# Tuning an antibody against the RCK domain of PBPRA2144

The target is the RCK C-terminal domain of PBPRA2144, a putative transport protein from Photobacterium profundum.

Target sequence: KEAEEFEVQNGHKKQNLHTLNVAIRNPNLNGLQLKDVPALAEGDIVCSRLKRGEKLHVPRPDTRIETNDLLHLVGAKHALEKARLVIGE

Starting antibody Fv, numbered sequentially along each chain: VH: EVQLVESGGGLVQPGGSLRLSCAASGFTFSNYDMNWVRQAPGKGLEWVANIFADGSMTYYVDSVRGRFTISRDNAKNSLYLQMNSLRAEDTAVYYCARDLNPIYGQPGSALLYWGQGTLVTVSS VL: DIQMTQSPSTLSASVGDRVTITCRASQSVYDELAWYQQKPRKAPKLLIYKASNLQSGVPSRFSGSGSGTEFTLTISSLQPDDFATYYCQQVEILPATFGGGTKVEIK

Predicted structure:
């Protein structure tokens, strides 16, 4: 948990990066490409992994998401909190 | 300089247990997913397990699922593999390995840094 | 799980030869394919990532190509230091499976 926070050196943006695992529960997102998911497309959020069923995949901008996919997200705390509200839990 | 140093290997009887450790230094450990890879004597490489940088998710090859547990302690810069119900086919050199990119970088890629390995022998 | 089939399993070659090793995946892994070199009793060394990107410090005689299900590693002019075993690994889907390896031996 504490390992989710860090600061980047001077000369780069200072930010406390967090991680969050979010399941797609919003049915309006089913079938969208990752690049088109509102909160992800607008934020500096990286999706590092996508779990579908028992398989863990490398996500790409054109990867289409499905209800109940689990996204592993990396970004600023406030951006992740906003994304969670849009996407699901 | 990035270093990964495995320890905890040894001789164990079938059905026994062993805990492997991997001490990491020279990089921000909590920014990287970590892996265990094994190699039976004279054989090829087999990916064994992965754990997310934050410890929240783990994944295993089917042959060890339910018997092995990967874990990490980011405060101690350490990765672990708890191996229970050991079988002869688990005999191998076990390597810890770090992903090429940190979690905020490009997803996917490869295993860049490897330890020297620690030998586990499961024999009567 | 993705099956990775690597061929040949062993090849004999002379210094200066062009060596080609292939790796086939049972389903598309896009470009998420890595190549490693391993010498006896040593840890593997990353050569190529994302199918075609040469890792820092790796000699330019090594190159990778391919996408989807078929990949090649090429050594343009084999050197004495290149006699080793080579592995491919797909990193698209966990478990991140390795190929069976190719041992490159002195002819």
């Amino acid at each position: 948990k504490e390992a989710e926070e860090f600061e980047v050196q001077n000369g780069h943006k200072k930010q406390n990066l967090h991680t969050l695992n979010v399941a797609i529960r919003n049915p309006n997102l089913n079938g969208l490409q990752l690049k088109d998911v509102p909160a992800l497309a607008e934020g500096d959020i990286v999706c590092s992994r996508l779990k579908r069923g028992e398989k863990l995949h490398v996500p790409r901008p054109d990867t289409r998401i499905e209800t109940n996919d689990l996204l592993h997200l990396v970004g600023a705390k406030h951006a992740l909190e906003k994304a969670r509200l849009v996407i699901g839990e | 300089e990035v270093q990964l140093v495995e320890s905890g290997g040894g001789l164990v009887q079938p059905g026994g247990s062993l805990r492997l450790s991997c001490a990491a230094s020279g990089f921000t450990f909590s920014n990287y997913d970590m892996n265990w890879v094994r190699q039976a004597p004279g054989k090829g490489l087999e990916w064994v397990a992965n754990i997310f940088a934050d410890g929240s998710m783990t994944y295993y090859v089917d042959s060890v699922r339910g018997r092995f547990t990967i874990s990490r302690d980011n405060a101690k810069n350490s990765l672990y593999l708890q191996m229970n119900s050991l079988r002869a086919e688990d005999t191998a050199v076990y390597y810890c390995a770090r992903d090429l990119n940190p979690i905020y970088g490009q997803p996917g890629s490869a295993l860049l840094y490897w330890g020297q390995g620690t030998l586990v022998t499961v024999s009567s | 799980d993705i099956q990775m089939t690597q061929s040949p399993s062993t090849l004999s070659a002379s210094v200066g030869d062009r060596v080609t090793i292939t790796c086939r995946a049972s389903q598309s892994v896009y470009d998420e394919l890595a190549w490693y070199q391993q010498k006896p009793r040593k840890a593997p060394k990353l050569l190529i990532y994302k199918a075609s990107n040469l890792q820092s410090g790796v000699p330019s005689r090594f190159s990778g190509s391919g996408s989807g299900t078929e990949f090649t590693l090429t050594i343009s002019s084999l050197q004495p230091d290149d006699f080793a075993t080579y592995y491919c690994q797909q990193v698209e889907i966990l478990p991140a499976t390795f190929g069976g390896g190719t041992k490159v031996e002195i002819k």

All structures and binding changes here come from computer predictions, not lab measurements.

## 1. What happens with heavy N to K at position 31, heavy Y to E at 59 and light I to L at 93?

Prediction: The modelled interaction gets much weaker, so the starting antibody remains the working design.

No reliable binding arrangement emerges. Originally, heavy Y59 rests against target E54 and hydrogen-bonds to its backbone, light I93 touches target K55 and H57, and heavy N31 has no stable partner. Glutamate beside E54 could cause repulsion, but the three mutations cannot be separated.

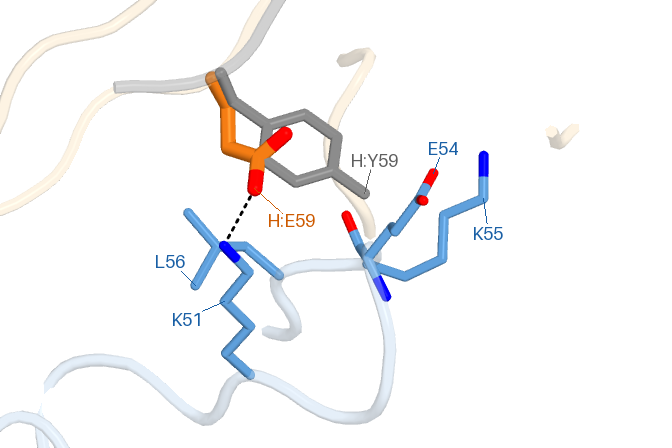
Heavy Y to E at position 59, with the old side chain gray, the new orange, and target K51, E54, K55 and L56 blue. Only one of the repeated predictions is pictured each time, with dashes for its possible hydrogen bonds; only those that persist from model to model count as bonds in the text.

## 2. What about heavy N to F at position 31, D to Q at 33 and D to N at 54?

Prediction: The modelled interface deteriorates sharply.

Again the antibody's placement is uncertain. Two acids disappear: heavy D33, which grazes target R49, and heavy D54, which hydrogen-bonds to target T19. Losing either might matter, as might adding a ring at 31.

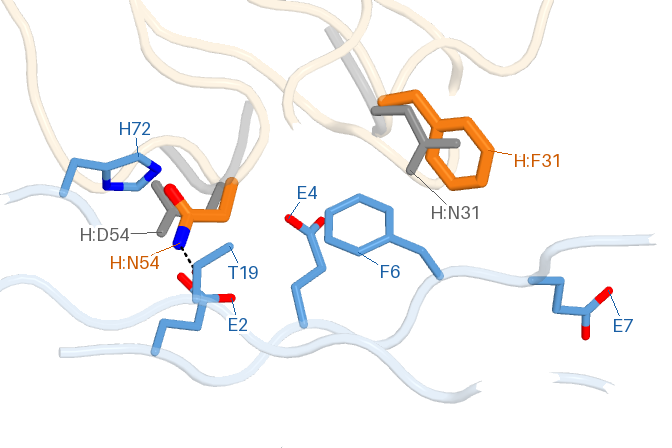
Heavy D to N at position 54 and N to F at 31, with target residues including E7, T19 and H72.

## 3. What does heavy S to E at position 30 do?

Prediction: The modelled interaction is essentially unchanged, and the serine stays.

Neither side chain at this CDR-H1 position holds a lasting contact. Heavy Y59 lets go of target E54, suggesting that this pairing is dispensable.

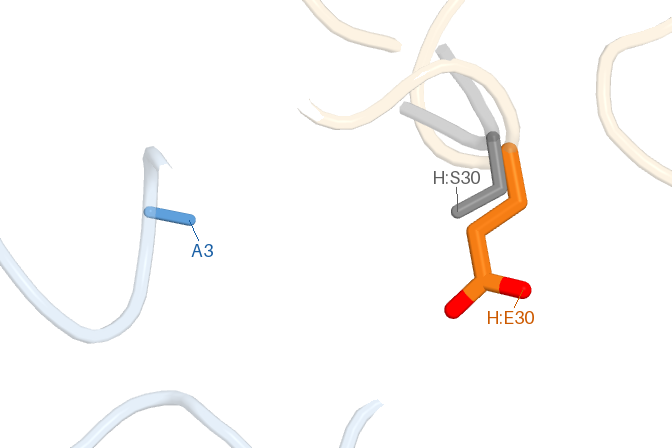
Heavy S to E at position 30, with target A3.

## 4. How does light Y to T at position 30 fare?

Prediction: The modelled interaction gets weaker.

Threonine in CDR-L1 still touches target R60 and adds a hydrogen bond, while light D31 gains a salt bridge to it. However, light E32 loses target V58, and heavy Y104 loses target F6. A flat ring against arginine may be worth more than the new polar bonds.

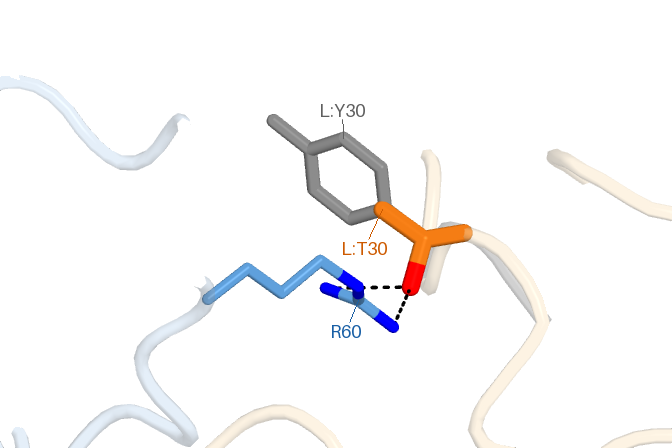
Light Y to T at position 30, with target R60.

## 5. What follows from light L to T at position 94?

Prediction: The modelled interface improves, and this variant becomes the working design.

Like leucine, threonine in CDR-L3 lies against target L56 and pairs with it backbone to backbone. It adds another hydrogen bond to that backbone, plausibly the source of the gain: a small hydroxyl-bearing side chain suits an exposed strand edge. Heavy Y59 again releases target E54.

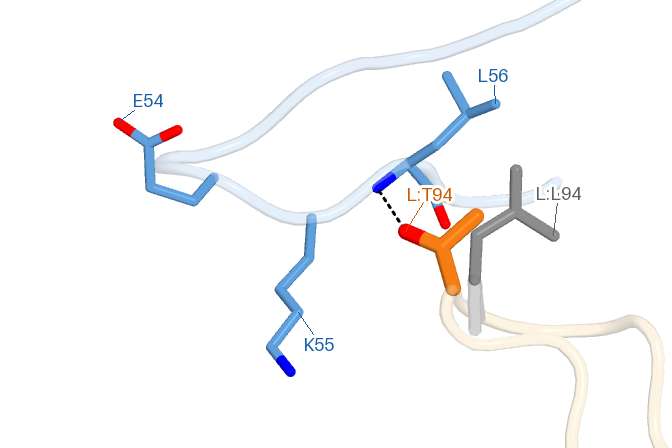
Light L to T at position 94, with target E54, K55 and L56.

## 6. What about heavy T to F at position 28, heavy N to L at 50 and light T to D at 94?

Prediction: This combination weakens the modelled interaction.

Heavy F28 reaches target E7, and heavy L50 meets target R49, where the old residues contributed little. But light D94 lacks threonine's extra hydrogen bond, the antibody shifts, and heavy P107 leaves target P59. The missing bond is one possible cause.

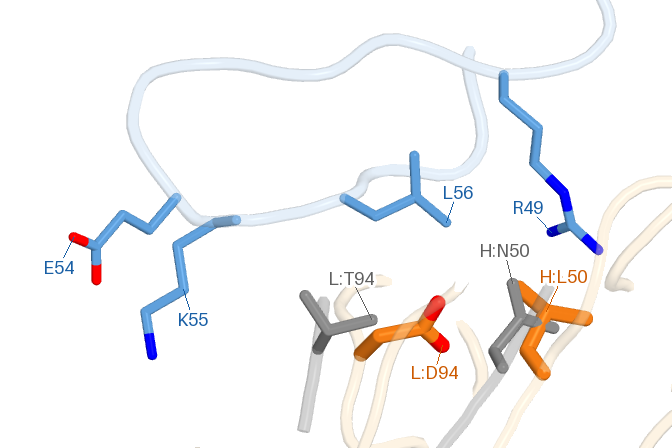
Light T to D at position 94 and heavy N to L at 50, with target R49, E54, K55 and L56.

## 7. What do heavy D to E at position 33, heavy Y to M at 59, light Y to F at 30 and light I to V at 93 do?

Prediction: The modelled interaction gets stronger, and all four mutations enter the working design.

Heavy D33 by now forms a salt bridge with target R49. The longer glutamate keeps it and adds packing, although heavy D99 loses its own bridge to R49. Heavy M59 retains target L56 while trading K51 for K55. Light F30 preserves the ring against target R60, and light V93 still touches target K55 and H57. A closer fit may help, but no single mutation can take credit.

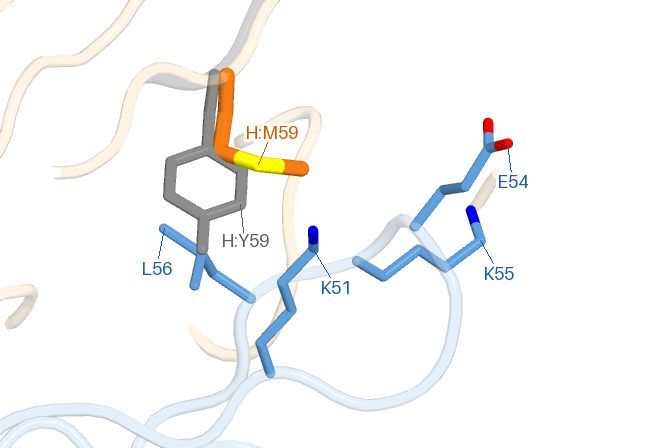
Heavy Y to M at position 59, with target K51, E54, K55 and L56.

## 8. How do heavy Y to P at position 32, F to L at 52 and S to T at 56 fare?

Prediction: The modelled interface deteriorates.

Heavy L52 keeps target R49 and H72 but loses L56, and heavy T56 preserves the hydrogen bond to target N21. Elsewhere, heavy E33 stops packing against target R49, and heavy I103 leaves target V74. Position 32 has no firm contact either way, though proline could distort CDR-H1.

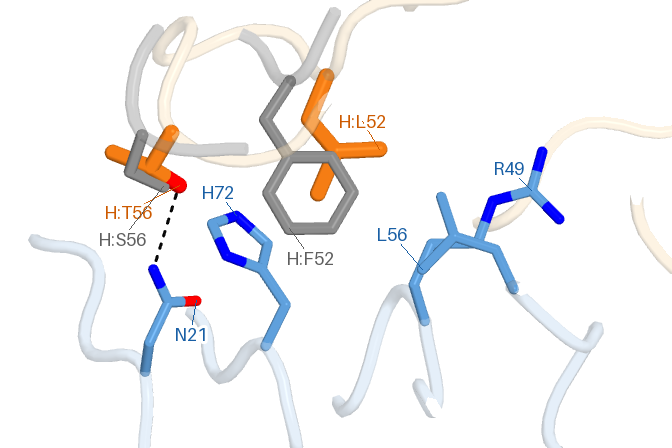
Heavy F to L at position 52 and S to T at 56, with target N21, R49, L56 and H72.

## 9. What does light E to Q at position 92 do?

Prediction: The modelled interaction holds about level, so glutamate stays.

The antibody shifts, losing this residue's salt bridge to target R60 and hydrogen bond to target H57. Glutamine keeps the backbone pairing with target V58 and adds another bond to that backbone, which may compensate.

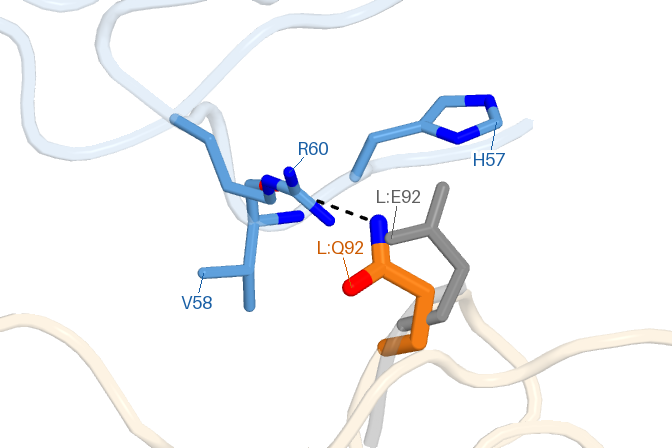
Light E to Q at position 92, with target H57, V58 and R60.

## 10. What happens with heavy F to W at position 52?

Prediction: The modelled interaction weakens.

Tryptophan in CDR-H2 touches the same target residues, R49, L56 and H72, and heavy D99 regains its bridge to R49. The contacts do not explain the decline, though the larger ring may fit awkwardly.

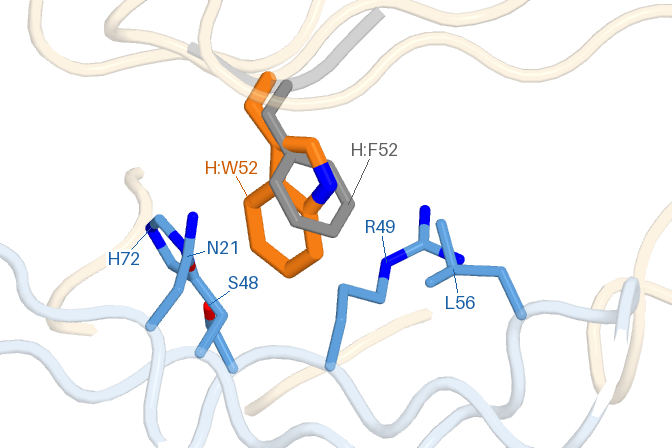
Heavy F to W at position 52, with target residues including R49, L56 and H72.

## 11. What about heavy F to L at position 52, heavy G to R at 105 and light E to I at 32?

Prediction: The modelled interface improves, making this the working design.

Heavy L52 keeps only target H72, and heavy R105 finds no consistent partner. Light I32 replaces an acid against target V58, a more natural hydrophobic match. Heavy Q106 now hydrogen-bonds to the backbone of target C47 and S48, and heavy M57 reaches target N21. Leucine at 52 also appears in the weaker variant 8, so its effect may depend on the accompanying mutations.

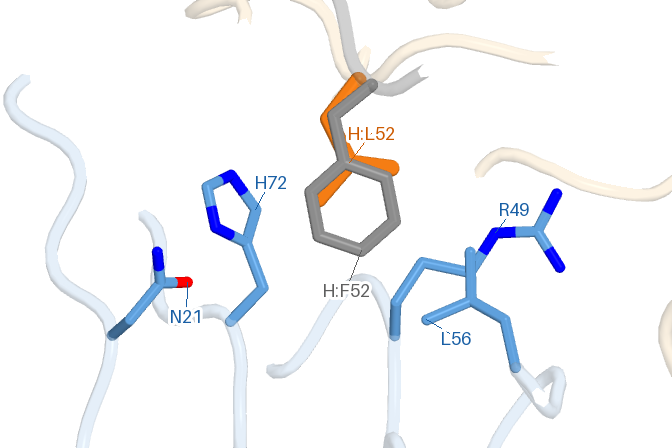
Heavy F to L at position 52, with target N21, R49, L56 and H72.

## 12. How does heavy I to V at position 103 fare?

Prediction: The modelled interaction hardly moves, and isoleucine stays.

Both branched hydrophobic side chains in CDR-H3 sit against target V74, so the extra carbon seems unimportant.

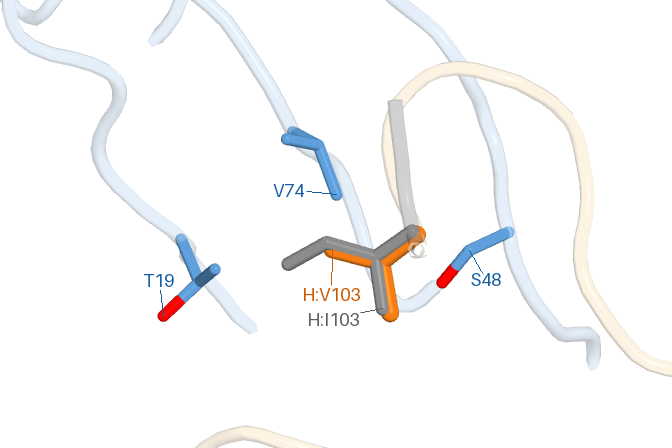
Heavy I to V at position 103, with target T19, S48 and V74.

## 13. What follows from heavy Y to E at position 32, L to W at 52 and R to Q at 105, plus light F to R at 30?

Prediction: The modelled interaction becomes far weaker.

Heavy E32 loses the hydrogen bond that tyrosine now makes to target E7. Heavy W52 touches more residues, but heavy M57 loses target N21 and L70. Heavy Q105 remains unengaged. Light R30 bonds to the backbone of target V58 yet puts positive charge beside target R60, while heavy D54 approaches acidic target E4. Repulsion and crowding could both contribute.

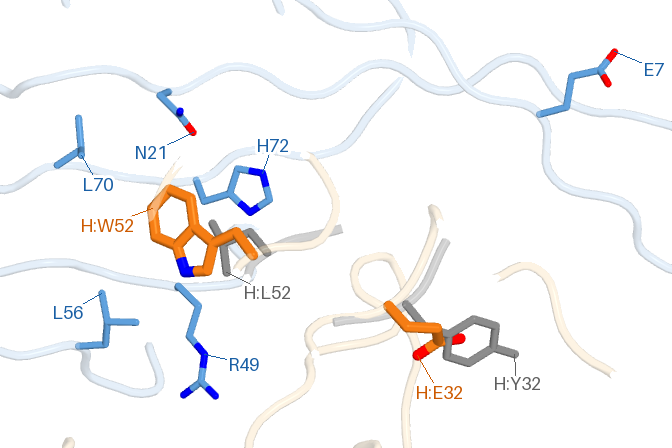
Heavy L to W at position 52 and Y to E at 32, with target residues including E7, N21, L70 and H72.

## 14. What does light V to Y at position 93 do?

Prediction: It makes the modelled interface deteriorate.

Valine spans target K55 and H57, whereas tyrosine touches only H57. Neighbouring light E92 trades its hydrogen bond to H57 for a salt bridge to target R60. A compact side chain apparently fits this strand better.

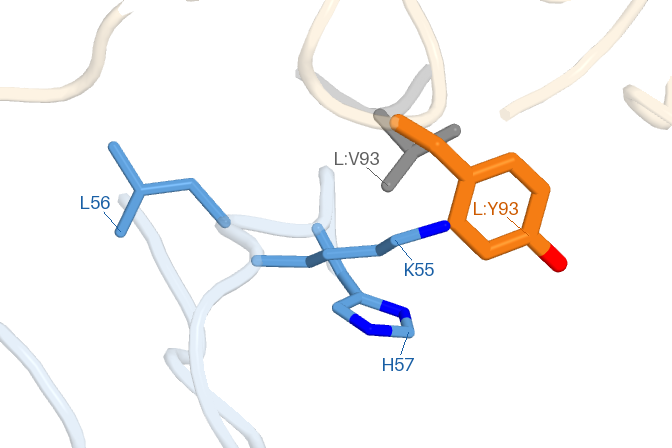
Light V to Y at position 93, with target K55, L56 and H57.

## 15. What about heavy R to H at position 105?

Prediction: The modelled interaction stays much the same, and arginine is retained.

Neither residue engages the target consistently, suggesting that variant 11's gain does not require arginine specifically.

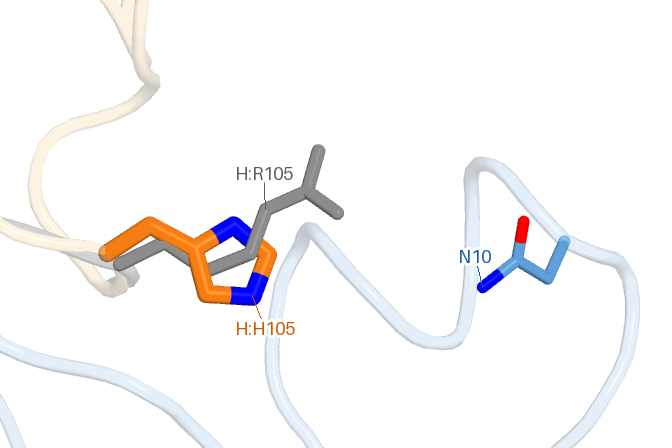
Heavy R to H at position 105, with target N10.

## 16. What happens with heavy G to N at position 108?

Prediction: The modelled interface shows no clear change, so glycine stays.

Glycine skims target R49 and V58, and asparagine only V58. Heavy P107 gains target P59 while heavy Q106 loses its bonds to the target backbone, perhaps an even trade.

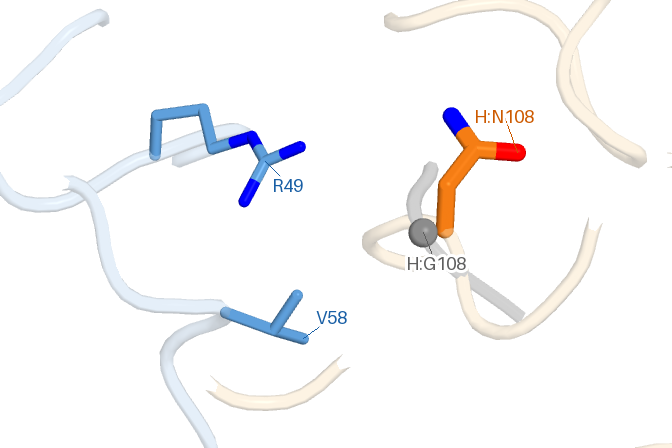
Heavy G to N at position 108, with target R49 and V58.

## 17. How do heavy L to F at position 52, heavy I to N at 103, light E to K at 92 and light T to Y at 94 fare?

Prediction: The modelled interface deteriorates substantially.

The antibody shifts. Heavy F52 recovers target R49 and L56, but polar heavy N103 only brushes target V74. Light K92 loses the bond to target H57 and may be repelled by target R60. Light Y94 bonds to target R49 but forfeits threonine's extra bond to target L56. Any of these losses could contribute.

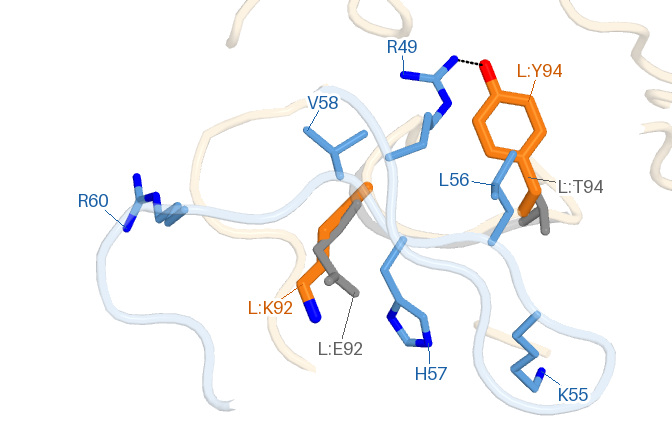
Light T to Y at position 94 and E to K at 92, with target residues including R49, L56, H57 and R60.

## What this target wants from a binder

Variant 11 is the best overall, with a confidently modelled interface and much stronger predicted binding than the start.

Final sequence: VH: EVQLVESGGGLVQPGGSLRLSCAASGFTFSNYEMNWVRQAPGKGLEWVANILADGSMTMYVDSVRGRFTISRDNAKNSLYLQMNSLRAEDTAVYYCARDLNPIYRQPGSALLYWGQGTLVTVSS VL: DIQMTQSPSTLSASVGDRVTITCRASQSVFDILAWYQQKPRKAPKLLIYKASNLQSGVPSRFSGSGSGTEFTLTISSLQPDDFATYYCQQVEVTPATFGGGTKVEIK

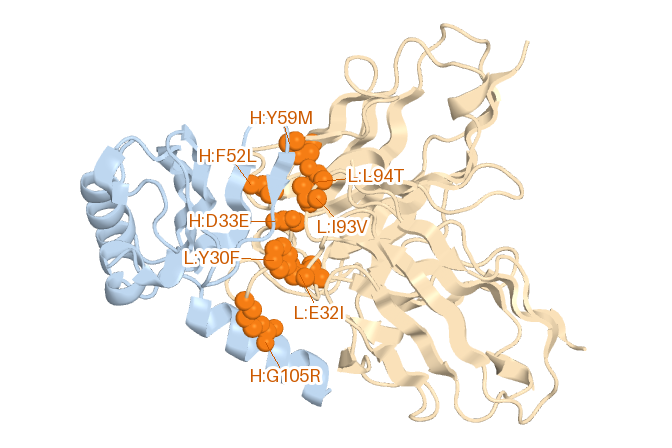
The final complex, with the target pale blue, the antibody pale orange and mutated side chains as orange spheres.

The predictions favor backbone pairing of light 92 and 94 with target V58 and L56. Threonine at light 94 is the only improvement isolated to one mutation. Nearby, they favor a compact hydrophobic residue at light 93 and an aromatic ring at light 30 against target R60.

Other preferences rest on combined mutations or retained contacts: an acid at heavy 33 for target R49, hydrogen-bonding residues at heavy 54 and 56 for target T19 and N21, and hydrophobic side chains at heavy 52, 57 and 59 and light 32. Either isoleucine or valine at heavy 103 covers target V74.

The predictions argue against tryptophan at heavy 52, tyrosine at light 93 and threonine at light 30. More tentatively, they disfavor positive charge near target R60 and an acid at heavy 59 beside target E54.